Q: The target is a membrane lipoprotein, or possibly one domain of it: MFKRLILFLSICMLLSGCGHEEGDLFILKETTQGSDTIDSYQAAIKEAKTDGTFDVDGDYINTLFKGDTVMYIKEDKNKGYTQVQMMDGLDEDTKWWIPSDIFEKVIKKK

The starting nanobody, numbered sequentially, is: QVQLQESGGGLVQPGGSLRLSCAASGRTEGIDSMSWFRQAPGKEREFVAVAQVLPNMKFYADSVQGRFTVSRDDAKNTVYLQMNSLKPEDTAVYYCAIRIRLPSGEFEEYWGQGTQVTVSS

Predicted complex (target, then binder):
């Protein structure tokens, strides 16, 4: 009885700080970029390391604007990228990948 | 329309440190990135570091990764390059550059005149 209660409280404490669930809604508090694939974003980073140019308007990179609503879809934890779906604007219903550390910095709960 | 003022270059011994500064003035609305390049005698100009504004990311050439740190002060429109563990191979003229995104969506680049960094015994 006590052991199960203590384990339950420990799990609840860990889970209260857990990541996101599919369908969670956020507002972008900063403009950022997303890519059609993780590979596209990684290629943009590699290019910037070579010549200092991060392509903010490339064929496979899109600008996601401050104030837009996004829905969390999933995270690729191995590569460290989060996929979102745009819920408003001209890009409504499209999906984009963002580095997970950037995603966490630029969102706030809706 | 944009003026870049570089400072902080000089002579330093191997293993030493220097901090470069570059202040942008004039029509600086729309700064997209602030960066450092260098050119050693007889070599082509090469990328060193960039502070990208959006996304807020920093990128470094492999040859300086872990030794150099780029930073910016947005209130002053100033970019810095902290150079640690300097090597003779880091001897070059260092150039500041900014990229500005115009309302049209086009980019303009502006370059400083360069500051000499010499790493020698």

A: All structures and binding effects here come from computer modelling, not from measurement.

Q: What does Q52H/L54F do in the nanobody's CDR2?

A: Predicted affinity is essentially unchanged. His52 keeps Gln52's packing on target Phe54 and adds a hydrogen bond to the backbone of target Gly52. The binder's new Phe54 touches target Thr31, as leucine did, plus Thr63. Binder Met57, however, leaves target Ile45 and Ile102, so gains and losses may cancel. The starting design remains the template for the next step.

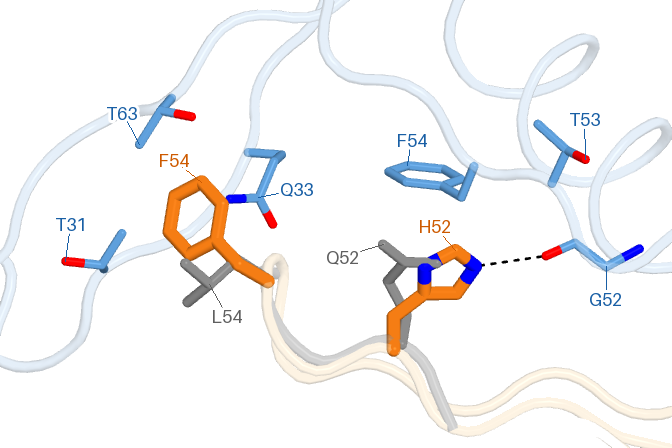
Q52H/L54F near target Thr31, Gly52 and Phe54, with the old binder overlaid on the new pose: old side chains gray, new ones orange, target residues blue. Throughout, dashed lines are the polar contacts of just the one model drawn; some don't hold up in repeat predictions, and the text doesn't count them.

Q: What about F59P/R99L?

A: This pair is far less likely to bind, by the model, which finds no reliable placement for it. In the template, Phe59 rests on target Ile45, Ala48, Lys49 and Phe54, while CDR3's Arg99 hydrogen-bonds to that Phe54's backbone. Proline probably covers less surface, and leucine's side chain cannot hydrogen-bond.

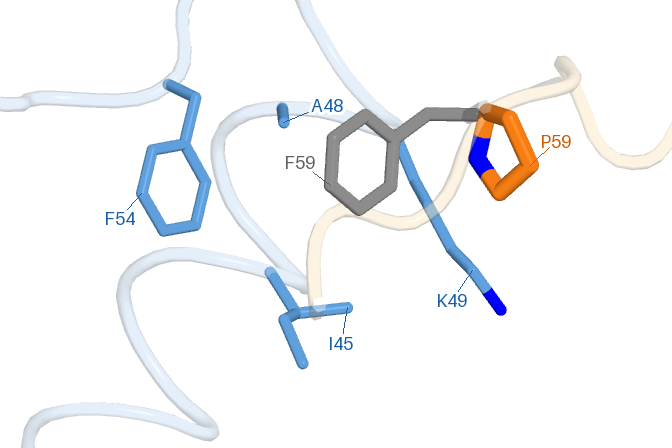
F59P overlaid on the earlier pose, by target Ile45, Ala48, Lys49 and Phe54.

Q: And D32E/L54S?

A: Predicted affinity rises sharply, and this becomes the template. Where Leu54 only packed on target Thr31, Ser54 hydrogen-bonds to its backbone and to target Gln33. A small hydroxyl seems to suit this polar patch. CDR1's Glu32 grazes target Val56 just as aspartate did, and binder Arg99 loses its backbone bond. Serine is the likelier contributor, though neither substitution is tested alone.

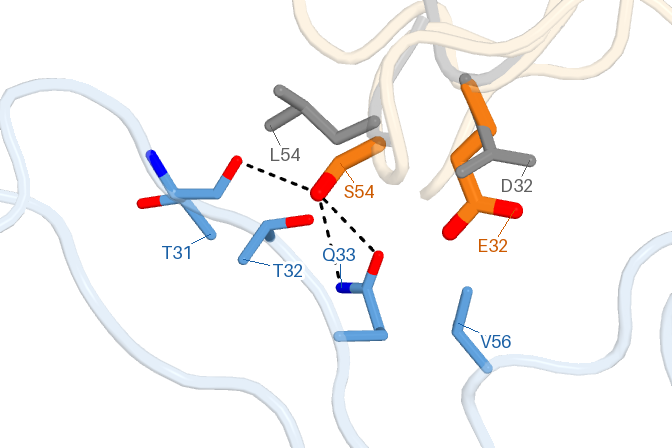
D32E/L54S with target Thr31, Gln33 and Val56.

Q: How does F59E/F107W fare?

A: It is predicted to boost binding, so both substitutions carry forward. Glu59 keeps phenylalanine's contacts with target Ile45 and Lys49 but gives up Ala48 and Phe54. In CDR3, Trp107 brushes target Asp57, where Phe107 had no stable contact. The benefit may be indirect, since binder Ser33 now hydrogen-bonds to target Thr53 and the Gly52 backbone.

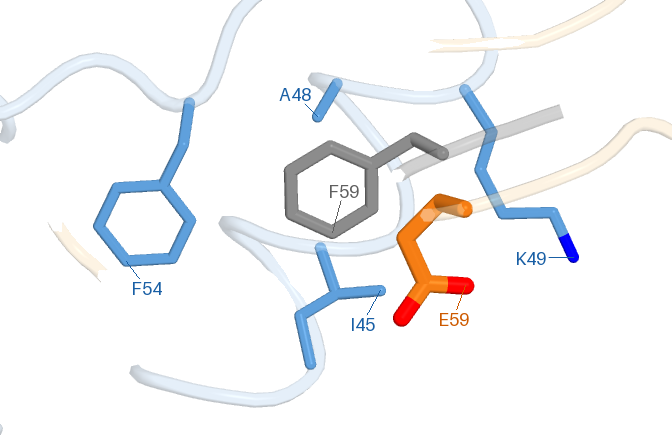
F59E beside target Ile45, Ala48, Lys49 and Phe54.

Q: What happens with S33A/V50A?

A: The model makes it much less likely to bind. Without serine's hydroxyl, Ala33 loses both hydrogen bonds and only skims target Gly52 and Thr53. Ala50 still packs on that glycine, as valine did, but binder Ser35 stops doing so. This target loop apparently needs close polar partners, enough bulk around it, or both.

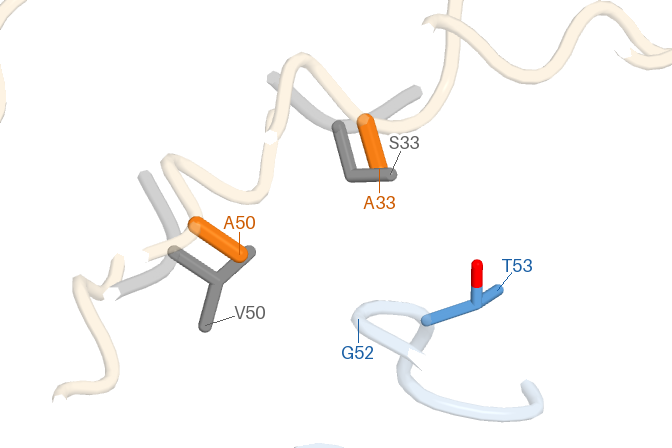
S33A/V50A at target Gly52 and Thr53.

Q: Next is P55Q/R99S.

A: Predicted affinity falls steeply, and no dependable pose emerges. The template's Pro55 lies against target Gln33 and Phe54, and its Arg99 against Thr53. Glutamine may loosen CDR2, while serine may be too short to replace arginine.

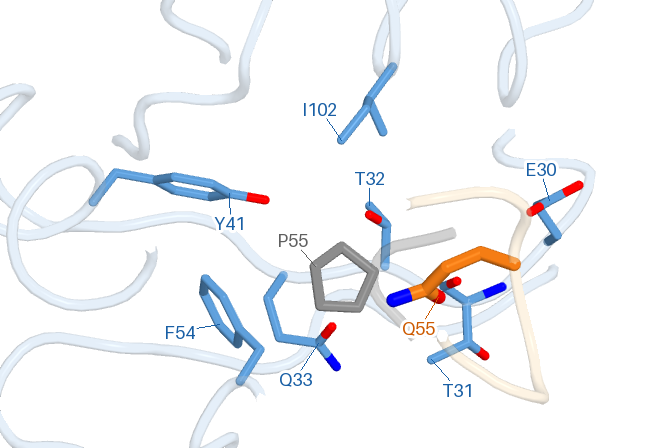
P55Q overlaid on the earlier pose, near target Gln33 and Phe54.

Q: What does K58T/E109T change?

A: It is predicted to diminish binding greatly. Binder position 58, in CDR2, has no lasting target contact with either side chain, and CDR3's Thr109 loses only glutamate's faint touch on target Asp51. Those local contacts explain little. Elsewhere, binder Ser33 and Ser35 lose hydrogen bonds to target Thr53 and Gly52, suggesting an indirect disturbance.

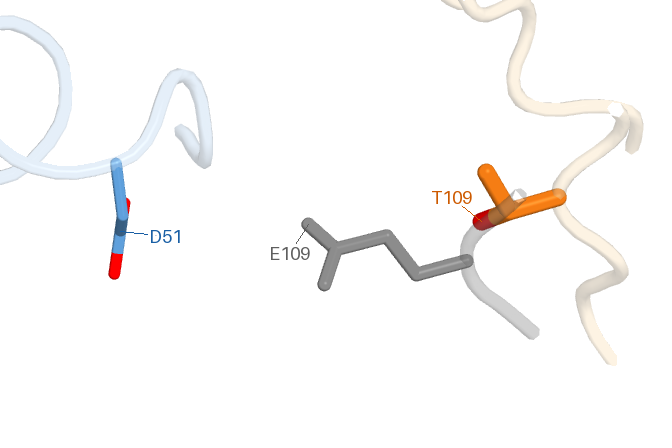
E109T near target Asp51.

Q: What follows from S54L/P55G?

A: A large fall in predicted affinity, with the complex left uncertain. Leucine cannot make Ser54's hydrogen bonds to target Thr31 and Gln33, and glycine removes the proline ring that met target Gln33 and Phe54. The template stays as it is.

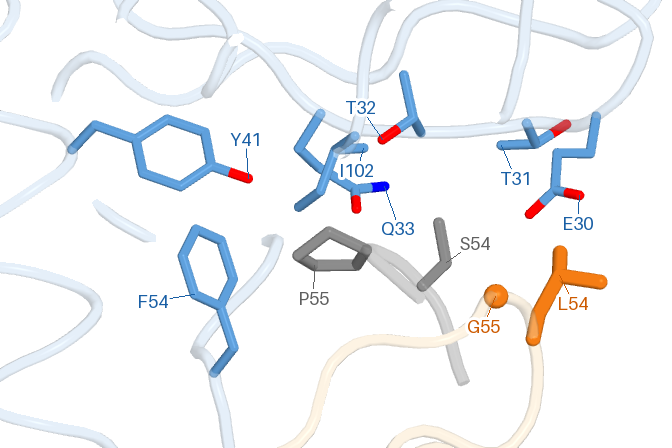
S54L/P55G overlaid on the earlier pose, by target Thr31, Gln33 and Phe54.

Q: And S54A/P55G, with a smaller side chain at 54?

A: It too is far less likely to bind, by the model, and cannot be placed reliably. Leucine's bulk alone therefore seems an insufficient explanation for the previous step. Both variants lack the binder's Ser54 hydroxyl and Pro55 ring.

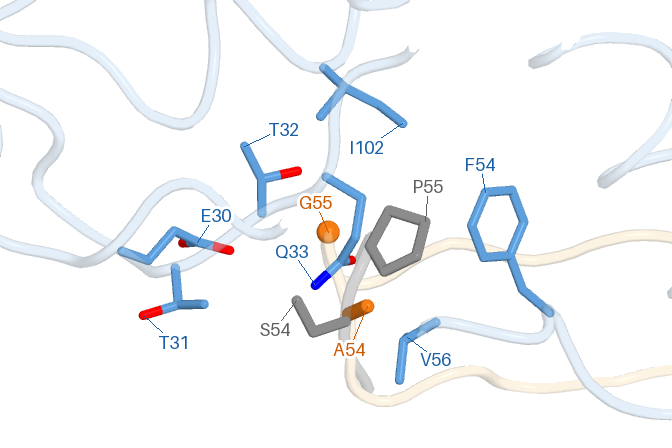
S54A/P55G overlaid on the earlier pose, by target Thr31, Gln33 and Phe54.

Q: How about the aromatic pair E32Y/E59F?

A: Predicted affinity falls a long way. Tyr32 goes beyond glutamate's light touch, packing on target Thr53 and Val56 and hydrogen-bonding to the latter's backbone. Phe59 keeps target Ile45 and trades Lys49 for Ala48 and Phe54. But binder Ser35 lets go of target Gly52, and Ser33 no longer packs on Thr53. The new contacts may come at the expense of more valuable ones.

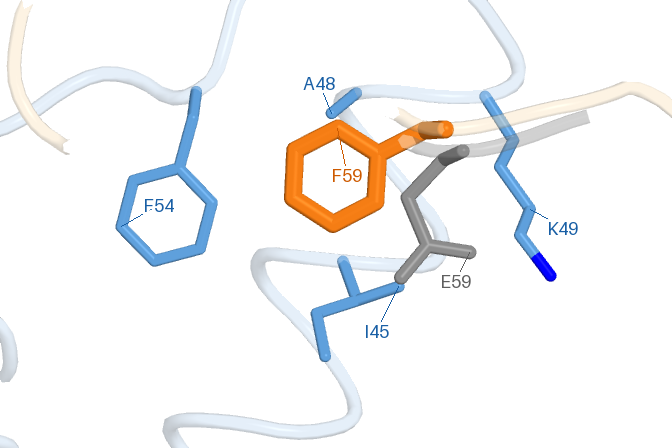
E59F with target Ile45, Ala48, Lys49 and Phe54.

Q: What is the result of P55G/E108K?

A: The pair is predicted to diminish binding severely, and yields no trustworthy pose. CDR3's Glu108 has no persistent target contact, so suspicion falls on losing Pro55's packing against target Gln33 and Phe54. The charge reversal could still act indirectly.

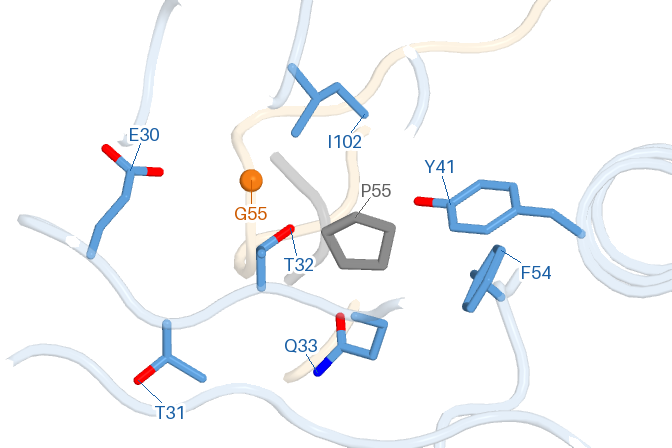
P55G overlaid on the earlier pose, near target Gln33 and Phe54.

Q: What do two leucines, V50L/E59L, do?

A: By the model, this design is more likely to bind, and it becomes the template. Leu50 extends valine's contact with target Gly52 to Thr53. Leu59 packs on target Ile45 and Lys49 as glutamate did, and its nonpolar side chain plausibly suits that helix face. Binder Met57 also gains target Tyr41 and Ile102. The added packing seems to outweigh losing binder Ser33's bond to Gly52 and binder Asp62's salt bridge to Lys49.

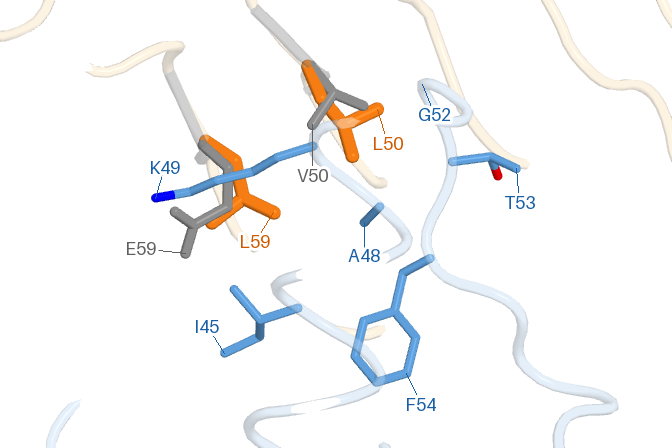
V50L/E59L with target Ile45, Lys49, Gly52 and Thr53.

Q: And L59W/R101Y?

A: Predicted affinity falls heavily, with no convincing complex. Tryptophan may be too large for Leu59's place against target Ile45 and Lys49. Tyrosine also lacks the charge behind the salt bridge from CDR3's Arg101 to target Asp57. Either could be responsible.

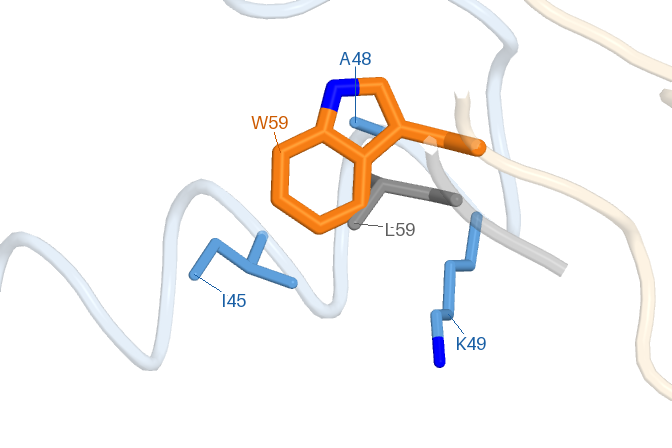
L59W beside target Ile45, Ala48 and Lys49.

Q: How does L50N/S54N turn out?

A: Binding becomes much less likely in the model, and the pose is unresolved. Asn50 puts a polar amide where leucine packed on target Gly52 and Thr53. Asn54 can hydrogen-bond, but may not reproduce the shorter serine's geometry with target Thr31 and Gln33.

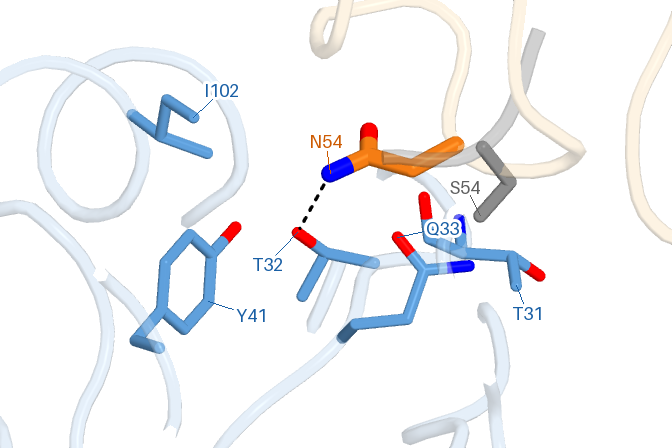
S54N near target Thr31, Thr32 and Gln33.

Q: What about the neighbors P55V/N56I?

A: Together they are predicted to diminish binding markedly. Val55 packs on target Thr32 instead of Gln33 and Phe54. Ile56 settles on target Glu30, which asparagine only grazed. Binder Ser54, though unchanged, loses both hydrogen bonds, hinting that proline holds this turn in shape.

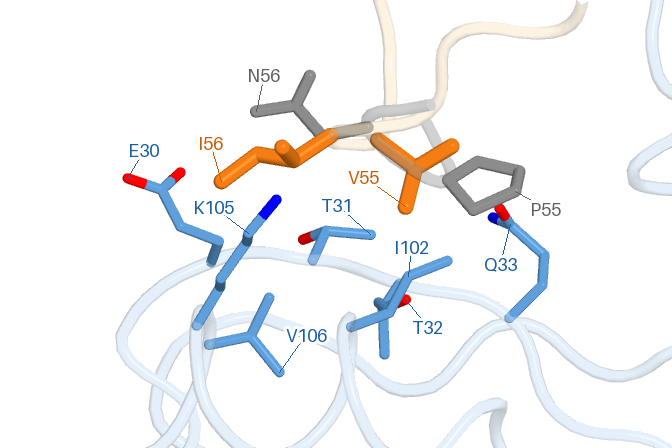
P55V/N56I with target Glu30, Thr31, Thr32 and Gln33.

Q: And P55G/L59M?

A: There is a steep fall in predicted affinity, and no pose can be trusted. Methionine is a fairly mild replacement for Leu59 against target Ile45 and Lys49, so the flexible glycine replacing Pro55 is the stronger suspect.

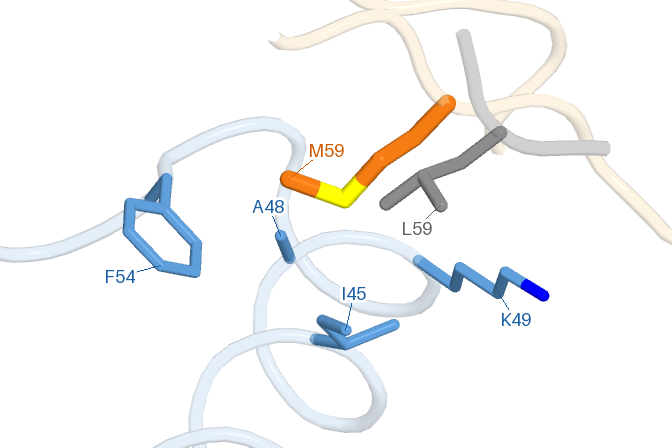
L59M beside target Ile45, Ala48, Lys49 and Phe54.

Q: What comes of L50V/P55G?

A: This variant is far less likely to bind, by the model, again without a settled pose. Valine may give up Leu50's reach to target Thr53, but earlier templates tolerated it. That points toward Gly55, which has accompanied a large predicted loss with every partner substitution.

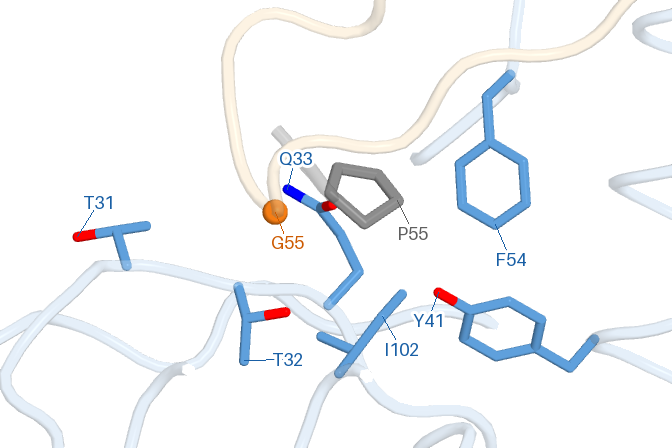
P55G near target Gln33, Tyr41 and Phe54.

Q: How does P55A/R99F compare with the template?

A: Predicted affinity falls substantially. Ala55 only brushes target Thr31, Thr32 and Gln33, losing proline's packing. Phe99 keeps arginine's contact with target Thr53 and adds Gly52. Binder Ser54 again loses both hydrogen bonds, and binder Gln52 loses its bond to the backbone of target Phe54. New salt bridges elsewhere apparently cannot compensate.

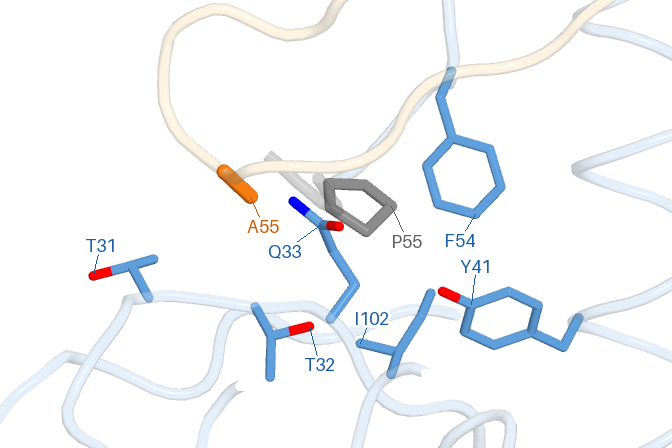
P55A near target Thr31, Thr32, Gln33 and Phe54.

Q: Which design is best overall?

A: The template from the V50L/E59L step. It differs from the start by D32E/V50L/L54S/F59L/F107W, has a confidently modelled interface, and is predicted to bind far more strongly: QVQLQESGGGLVQPGGSLRLSCAASGRTEGIESMSWFRQAPGKEREFVALAQVSPNMKLYADSVQGRFTVSRDDAKNTVYLQMNSLKPEDTAVYYCAIRIRLPSGEWEEYWGQGTQVTVSS

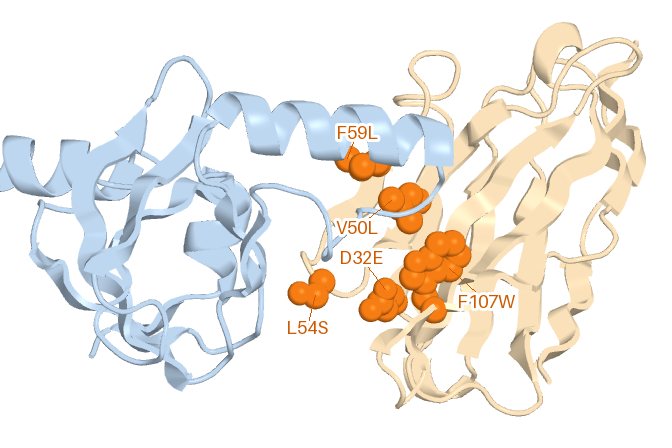
The final complex, with the target pale blue, the binder pale orange and side chains that differ from the start as orange spheres.

Q: So what does this target want from a binder?

A: The predictions favor a close fit around the target's Gly52, Thr53 and Phe54 loop. Small hydroxyls at binder Ser33 and Ser35 hydrogen-bond to it, as does the Gln52 amide, while Leu50, Arg99 and framework Phe37 and Phe47 pack against it.

In CDR2, they favor Ser54 bonding to target Thr31 and Gln33, with a rigid Pro55 beside it. Medium-sized nonpolar side chains suit the neighboring surface: Met57 on target Tyr41, Phe54 and Ile102, and Leu59 on Ile45 and Lys49. Binder Arg101 supplies a positive charge for target Asp57.

They disfavor replacing binder Pro55, removing the hydroxyls at 33 or 54, putting a small or polar residue at 50, and adding bulk that disturbs the grip on the target loop. Because the substitutions come in pairs, each single-position preference remains an inference.